Target, NERD domain-containing protein from Pseudoclavibacter sp. AY1F1 (possibly one domain of it): MIVQGRSMLLLDLKYYASGDVTWFSPDGDYLLCRDNPTGREIGSPRRMSRNMKMAHSRFKALFPDHDVRAYVVLIPTNAGLGEIARGTAWPGHVPLVGLPDILDVLRATPQSYAENATDAELRTLLNG
Binder, starting nanobody (VHH): EVQLVESGGGLVQAGGSLRLSCVASGITVEDNDLAWYRQPPGNERDWVATIGDDEIEYADSVKGRFTVSRDNAKNTLYLQMNSLEPEDTATYYCWDLNNVIWGQGTLVTVSS

Predicted starting complex, target first:
């Protein structure tokens, strides 16, 4: 979790081997990978759980004064990220993004309200 | 499907003004955190401004000259640019922080 100003970013990190590929989900339940040079699906489909959407809803209820955003972050273990098809998302519209997208979110996130999360509020979440 | 469409770019002389528009579909501008970014020719994208629930923030380089606003009835985000300078020349992008969706961009050229 990253807290900046009035924003909370919940991140689910996925470490996948990548390359010249496109990540996509035609059904919203499984993440698929297409090898761009051949056009063929490669690897095994990966189940896309609702865990991050449930966490997002819980944090919104616990911290109503914060803008809570959730992301699934693809971190390539080899030859780069590849491409993420536009609109690829986990259940509950949690987008699949790269690390550069998170950096752009942080650059665009206001910093003028740095005291939005308190120790008491965070301790409540951790003890709940 | 979330879609953002920018318009209003063009050629303007230094000291002039332009208003950019970003029409959204698939989301509401009222319920989402939105930002303006710009990419000067041959350079990286730079953050310009963000409009969130309760706050609007501007990059130091545009503060006092640019204003972000929403029109919820038209589902449109605006960027009013005043006192334009040649260094404001860039392609301007609307961006949705919640869905990580970019528009196609609109080119602004500021001449001396």

Every structure and outcome below is a computed view of the interface; nothing was measured at the bench. Mutations were made on the template, meaning the best design so far by prediction. Both chains are numbered sequentially.

The modeled site on the target combined a helix (Asp101 to Ala108), strand residues Asp67, Arg69 and Tyr71, and a loop from Thr109 to Tyr113. Charged groups sat beside greasy patches at Val105, Ala108 and Pro110. On the binder, framework Arg45 paired with target Asp104, and Trp47 covered Arg107 and Ala108. CDR1 Asp33 bridged to Arg69 but also lay near Asp67, a like charge. CDR2 reached Arg6, Ala108 and Pro110, while CDR3 lay across the helix and strands.

## Step 1: L97F/I101V

Provided L97F/I101V was present, the binder's hold on the target was predicted to loosen greatly. The template stayed. Both residues are in CDR3. Leu97 had packed on target Arg69 and Ala108, with a backbone hydrogen bond to Tyr71; Ile101 had packed on Arg86. The variant gave no reliable placement, so its new contacts are unknown. Phenylalanine's bulky ring may have suited the space at 97 poorly, but the mutations were not separated.

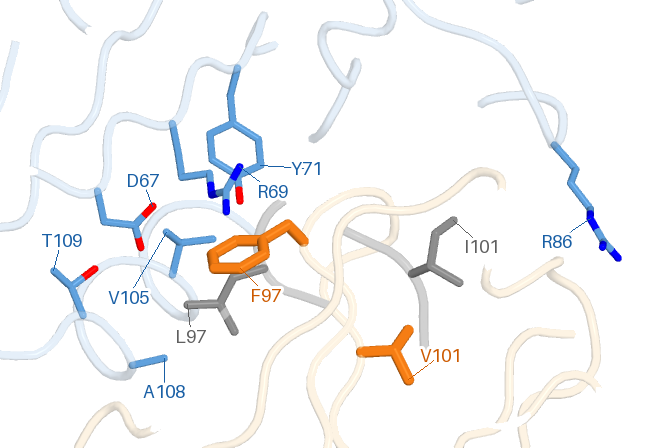
Close-up of L97F/I101V, with the old side chains in gray, the new ones in orange and target residues in blue, including Arg69, Tyr71, Arg86 and Ala108. Each close-up shows one of several predicted models, with close polar atoms joined by dashes; the text counts only contacts that most of the models share.

## Step 2: W95Y/L97V

The effect of W95Y/L97V on binding was predicted to be negative, and the template was kept. In CDR3, Trp95 had packed on target Asp104 and Val105, beside Leu97 with its contacts to Arg69, Ala108 and Tyr71. No trustworthy pose came back for the pair. Tyrosine offers a smaller aromatic surface than tryptophan, a possible cost against the helix, though L97V could share the blame.

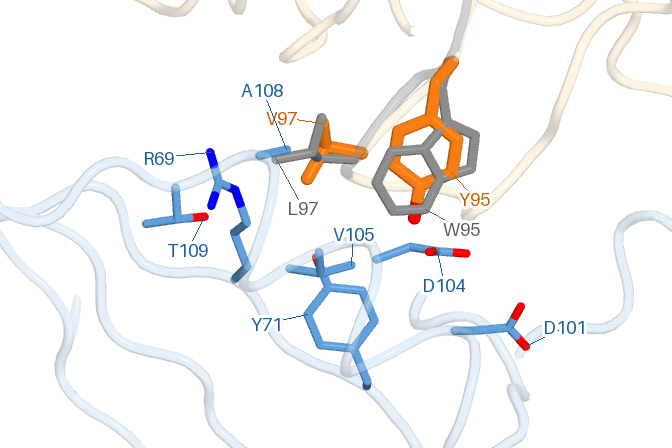
Close-up of W95Y/L97V beside target residues Arg69, Tyr71, Asp104, Val105 and Ala108.

## Step 3: D33T/N99Q/V100D

The modeled complex suggested that D33T/N99Q/V100D, versus the template, greatly loosened binding to the target. The template did not change. CDR1 Asp33 had bridged to target Arg69 near Asp67. In CDR3, Asn99 had made only marginal contact with His93 and Pro95, while Val100 had packed on Tyr71, Val97 and Asp101. The new arrangement could not be placed with confidence. V100D put a negative charge where a greasy side chain had faced Asp101, a plausible but unisolated cause.

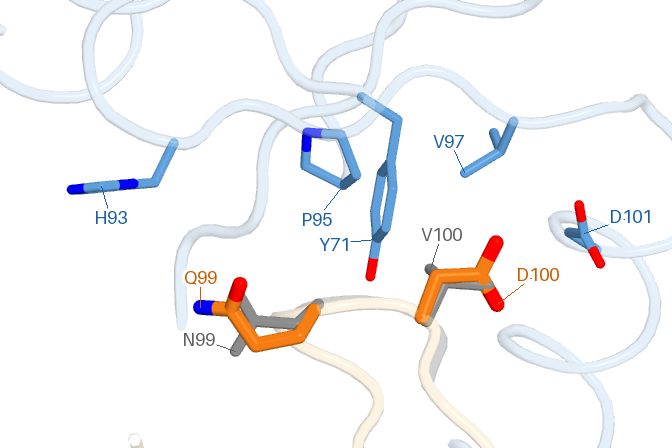
Close-up of N99Q/V100D laid onto the earlier design's pose, near target residues Tyr71, His93, Pro95, Val97 and Asp101.

## Step 4: E55V/E57W

With E55V/E57W in place, binding to the target was predicted to be stronger than for the template, and the pair was carried forward. Both CDR2 glutamates had packed on target Pro110. Trp57 kept that contact, whereas Val55 showed no steady one; elsewhere, Leu97 lost its packing on Ala108. The contacts do not explain the gain, and the two mutations were not tested apart.

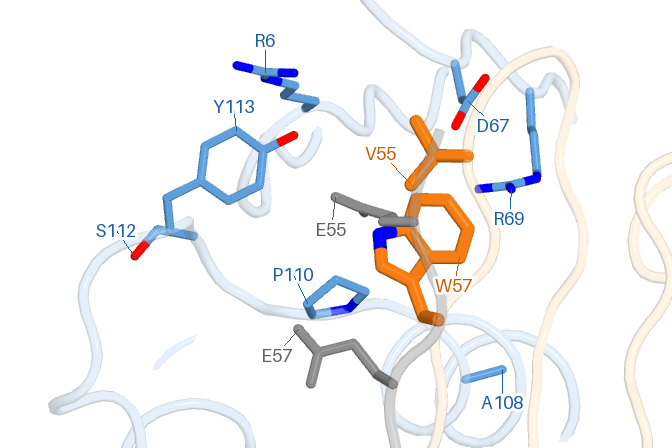
Close-up of E55V/E57W with target residues Arg6, Ala108, Pro110, Ser112 and Tyr113.

## Step 5: D33Y/L97A/V100A

For variant D33Y/L97A/V100A, predicted target affinity versus the template was much lower. The template stayed. Asp33 had packed on and bridged to target Arg69. Leu97 had packed on Arg69 and bonded to Tyr71 through its backbone, and Val100 had touched Tyr71, Pro95, Val97 and Asp101. The replacements' contacts could not be assigned reliably. Two alanines shrink the greasy surface of CDR3, which may have hurt, but D33Y changed at the same time.

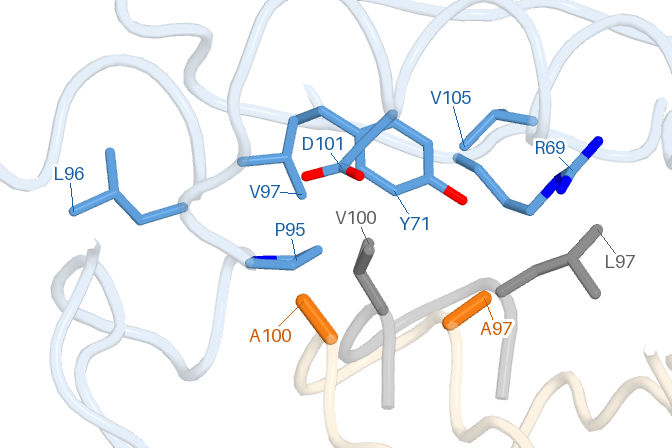
Close-up of L97A/V100A near target residues Arg69, Tyr71, Pro95, Val97 and Asp101.

## Step 6: L97V/V100Y

Provided L97V/V100Y was present, the binder's hold on the target was predicted to loosen greatly, so the template was retained. Leu97 had packed on target Arg69 and bonded to Tyr71 through its backbone; Val100 had sat among Tyr71, Pro95, Val97 and Asp101. The model settled on no dependable pose. Tyrosine is far larger than valine and may not have fitted at 100, although L97V was present too.

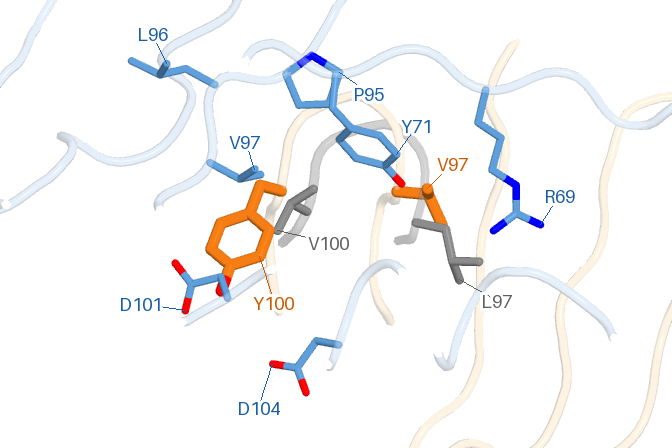
Close-up of L97V/V100Y with target residues Arg69, Tyr71, Pro95, Val97 and Asp101.

## Step 7: D33E/L97M/I101W

The effect of D33E/L97M/I101W on binding was predicted to be negative, and the template went on unchanged. Glu33 kept both the bridge to target Arg69 and the like-charge proximity to Asp67. Met97 held Arg69 and the backbone bond to Tyr71 while adding Val105 and Ala108. Trp101 reached Ile84, Ala85 and Arg86, where Ile101 had packed on Arg86 alone. Val100 lost Tyr71. More contacts were gained than lost, so the contact list does not explain the result.

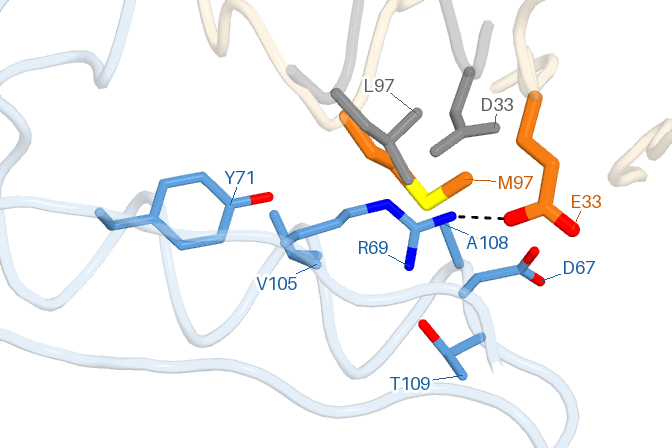
Close-up of D33E/L97M with target residues Asp67, Arg69, Tyr71, Val105 and Ala108.

## Step 8: D53L/W57E

The modeled complex suggested that D53L/W57E, versus the template, tightened binding to the target. Both mutations, in CDR2, were carried forward, returning position 57 to its starting glutamate. Asp53 had been a like charge near target Asp67; Leu53 packed on that residue instead. Glu57 kept Pro110, added Gln111, and its side chain bonded to the backbone of Gln111 and Ser112. Thr50 and Val55 now packed on Pro110, and Trp95 on Ala108. Relief of charge repulsion and the new polar bonds may both have helped.

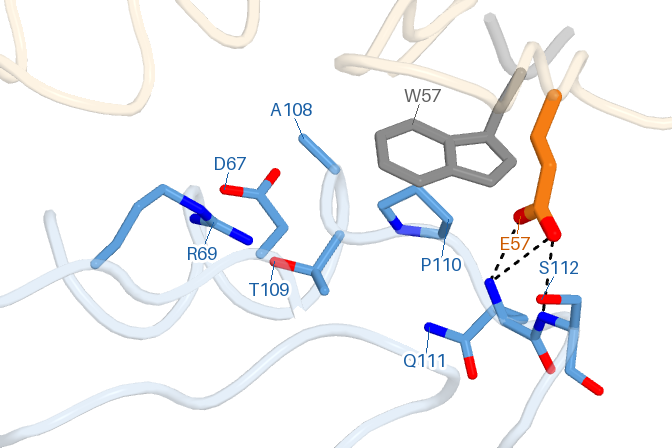
Close-up of W57E beside target residues Pro110, Gln111 and Ser112.

## Step 9: W95F/L97D/N99V

With W95F/L97D/N99V in place, binding to the target was predicted to be much weaker than for the template, which stayed. In CDR3, Trp95 had packed on target Asp104, Val105 and Ala108. Leu97 had covered Arg69 and Ala108 with a backbone bond to Tyr71, and Asn99 had been marginal near His93 and Pro95. No firm pose emerged. L97D placed a charge against a partly greasy patch, one likely problem among three changes.

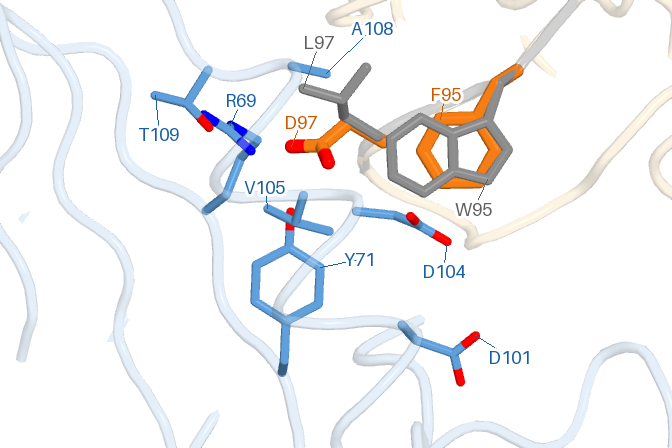
Close-up of W95F/L97D laid onto the earlier design's pose, near target residues Arg69, Tyr71, Asp104, Val105 and Ala108.

## Step 10: D33S/E57P

For variant D33S/E57P, predicted target affinity versus the template was much lower, and the template was kept. Ser33 exchanged the bridge to target Arg69 for a hydrogen bond to Asp67. Pro57 still packed on Pro110 but lost Gln111 and the bonds to the backbone of Gln111 and Ser112. Leu53 gained His66; Thr50 lost Pro110. Proline's side chain cannot form hydrogen bonds, so E57P may have contributed, but the pair was not split.

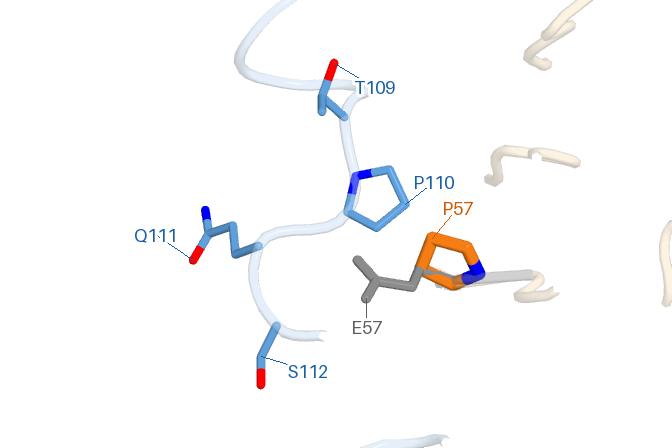
Close-up of E57P near target residues Pro110, Gln111 and Ser112.

## Step 11: A35H/D54G/I101V

Provided A35H/D54G/I101V was present, the binder's hold on the target was predicted to loosen greatly. The template remained. CDR1 Ala35 had only grazed target Ala108, CDR2 Asp54 had bridged to Arg6, and CDR3 Ile101 had packed on Arg86. The variant's contacts could not be read with confidence. Glycine has no charge to offer Arg6, a plausible loss, but the bulkier His35 may also have mattered.

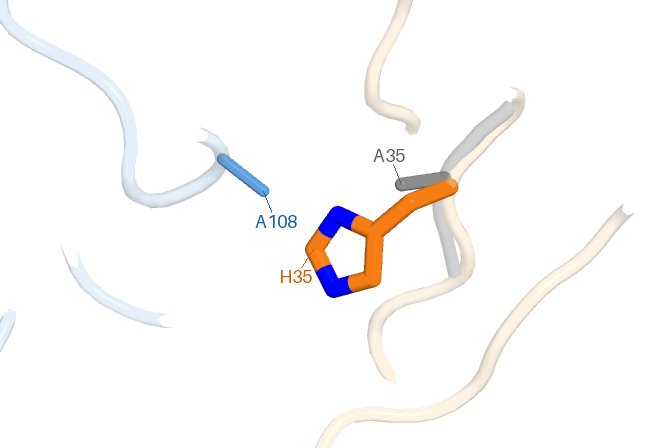
Close-up of A35H laid onto the earlier design's pose, with target residue Ala108.

## Step 12: D33G/V55I

The effect of D33G/V55I on binding was predicted to be negative, and the template stayed in use. Gly33 made no lasting contact, giving up the bridge to target Arg69 along with the closeness to Asp67. Ile55 kept Pro110 and added Tyr113. Elsewhere, Asp54 lost its bridge to Arg6 and Trp102 its backbone bond to Arg86. The lost charge pairs may have outweighed the extra greasy contact.

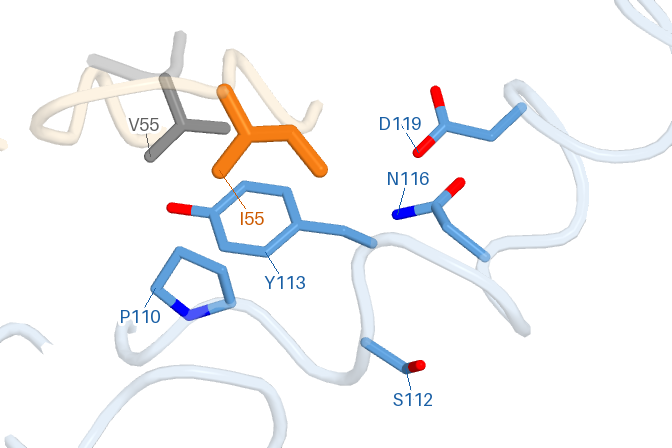
Close-up of V55I beside target residues Pro110, Ser112 and Tyr113.

## Step 13: D33R/E57S

The modeled complex suggested that D33R/E57S, versus the template, greatly loosened binding to the target. The template was unchanged. Asp33 had bridged to target Arg69; Glu57 had packed on Pro110 and Gln111 and bonded to the backbone of Gln111 and Ser112. The replacements had no reliable pose. Arg33 would bring a positive charge toward Arg69, a possible source of repulsion, though the shorter Ser57 could also have cost contacts.

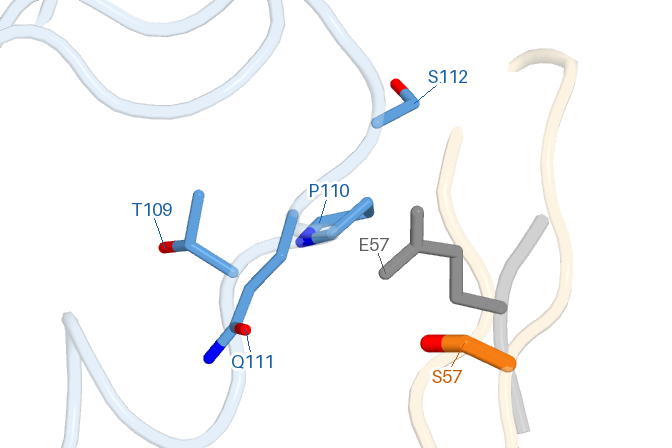
Close-up of E57S near target residues Pro110, Gln111 and Ser112.

## Step 14: D33S/L53Y/N98Y

With D33S/L53Y/N98Y in place, binding to the target was predicted to be about the same as for the template, so the mutations were not carried forward. Ser33 bonded to target Asp67 in place of the Arg69 bridge. Tyr53 packed on Asp67 as Leu53 had, and Tyr98 on Arg69 as Asn98 had. Glu1 gained a bridge to Arg86, while Val100 lost Pro95. The largely preserved packing fits the neutral result.

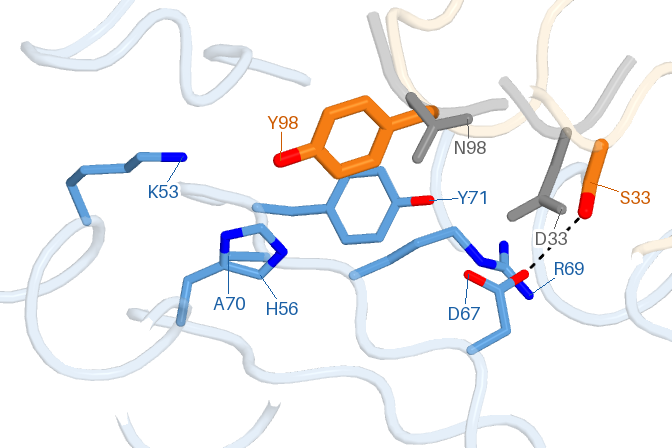
Close-up of D33S/N98Y with target residues Asp67, Arg69 and Tyr71.

## Step 15: N32H/D33V/L97V

For variant N32H/D33V/L97V, predicted target affinity versus the template was higher, and all three mutations were carried forward. In CDR1, position 32 had no steady contact before or after. Val33 packed on target Arg69, replacing a bridge that had come with a like charge near Asp67. In CDR3, Val97 kept the backbone bond to Tyr71 and the packing on Ala108, trading Arg69 for Val105. Trp102 lost its backbone bond to Arg86. Removing the charge clash at 33 may have helped, but no single mutation was isolated.

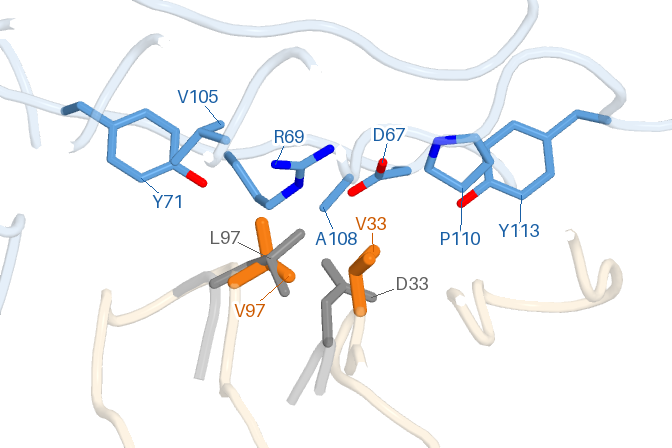
Close-up of D33V/L97V with target residues Asp67, Arg69, Tyr71, Val105 and Ala108.

## Step 16: G52V/L53I

Provided G52V/L53I was present, the binder's hold on the target was predicted to loosen greatly. The template was kept. In CDR2, Gly52 had lain at the edge of target Pro110 and Tyr113, while Leu53 had packed on Asp67 and bonded to Tyr113 through its backbone. No secure pose was obtained. Valine adds bulk where glycine had none, which may have disturbed the loop, but L53I was not tested alone.

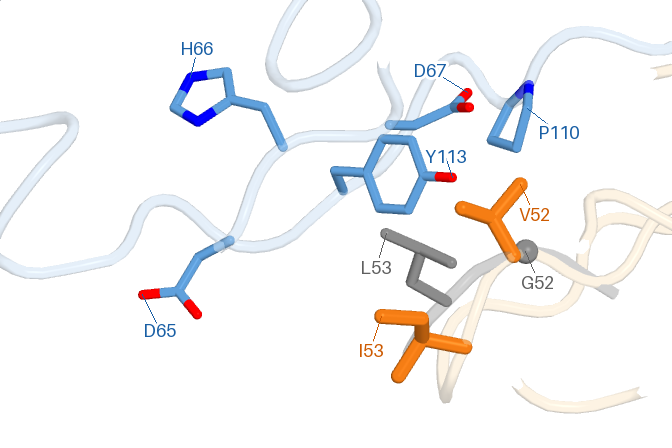
Close-up of G52V/L53I laid onto the earlier design's pose, near target residues Asp67, Pro110 and Tyr113.

## Step 17: T50I/V55I

The effect of T50I/V55I on binding was predicted to be strongly negative, leaving the template in place. In CDR2, Thr50's side chain had bonded to the backbone of target Ala108 while packing on Ala108 and Pro110. Val55 had packed on Pro110, Ser112 and Tyr113. The new contacts were too uncertain to read. Isoleucine's side chain cannot form Thr50's hydrogen bond, a likely loss, though V55I may have added to it.

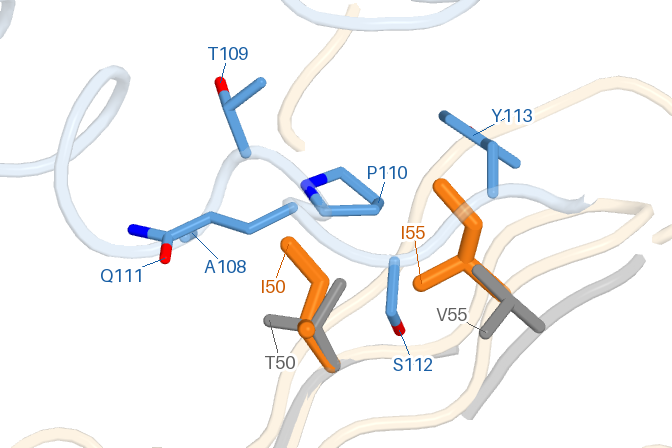
Close-up of T50I/V55I laid onto the earlier design's pose, with target residues Ala108, Pro110, Ser112 and Tyr113.

## Step 18: I56L/N98Q

The modeled complex suggested that I56L/N98Q, versus the template, greatly loosened binding to the target, and the template stood. CDR2 position 56 made no steady contact with either residue, and Gln98 in CDR3 packed on target Arg69 as Asn98 had. Trp102 gained Asp104, while Val33 lost Arg69. That one lost contact hardly accounts for so large a drop.

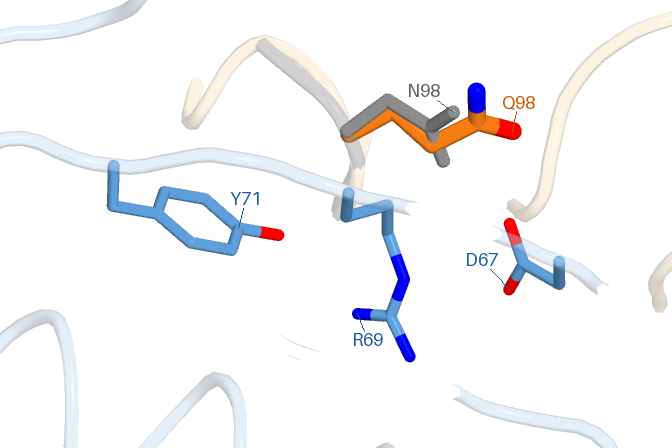
Close-up of N98Q beside target residues Asp67, Arg69 and Tyr71.

## Final design

The best design was the template from step 15, carrying N32H/D33V/D53L/E55V/L97V relative to the start. It was predicted to bind far better than the starting nanobody, with a confidently modeled interface.

Final binder: EVQLVESGGGLVQAGGSLRLSCVASGITVEDHVLAWYRQPPGNERDWVATIGLDVIEYADSVKGRFTVSRDNAKNTLYLQMNSLEPEDTATYYCWDVNNVIWGQGTLVTVSS

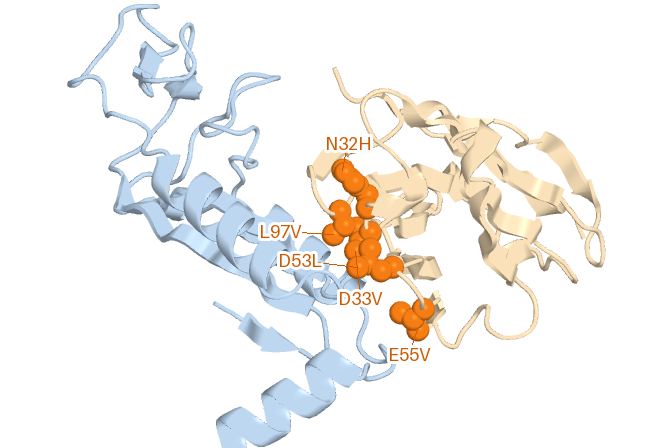
The whole final complex, with the target in pale blue, the binder in pale orange and the side chains that differ from the start as orange spheres.

## What this target wants

The predictions favor a binder that lays compact greasy side chains over the target's helix and strands and keeps a few well-placed polar groups. In the framework, Tyr37, Arg45 and Trp47 held Asp104, Arg107 and Ala108 and were never varied.

In CDR3, Trp95 is best kept: tyrosine and phenylalanine both appeared only in weaker variants, always with other changes. Position 97 accepted valine in the final design, but valine also appeared in two weaker combinations, so its neighbors matter. Val100 fills a greasy pocket, and aspartate, alanine and tyrosine there all came with large predicted losses, though never alone.

In CDR2, Thr50 should keep its hydrogen bond to Ala108, and Asp54 its bridge to Arg6. Position 53 seems to want an uncharged side chain against Asp67; leucine served well, and tyrosine appeared in a neutral variant. Val55 suits the Pro110 loop, while isoleucine appeared only in weaker pairs. Glu57 bonds to the backbone of Gln111 and Ser112; proline and serine accompanied large losses.

In CDR1, position 33 did best as valine against Arg69. Other replacements were neutral at best, but all came in combinations, so that preference is tentative. What the predictions advise against is negative charge near Asp67, charge within the greasy CDR3 contacts, and the loss of CDR2's polar bonds.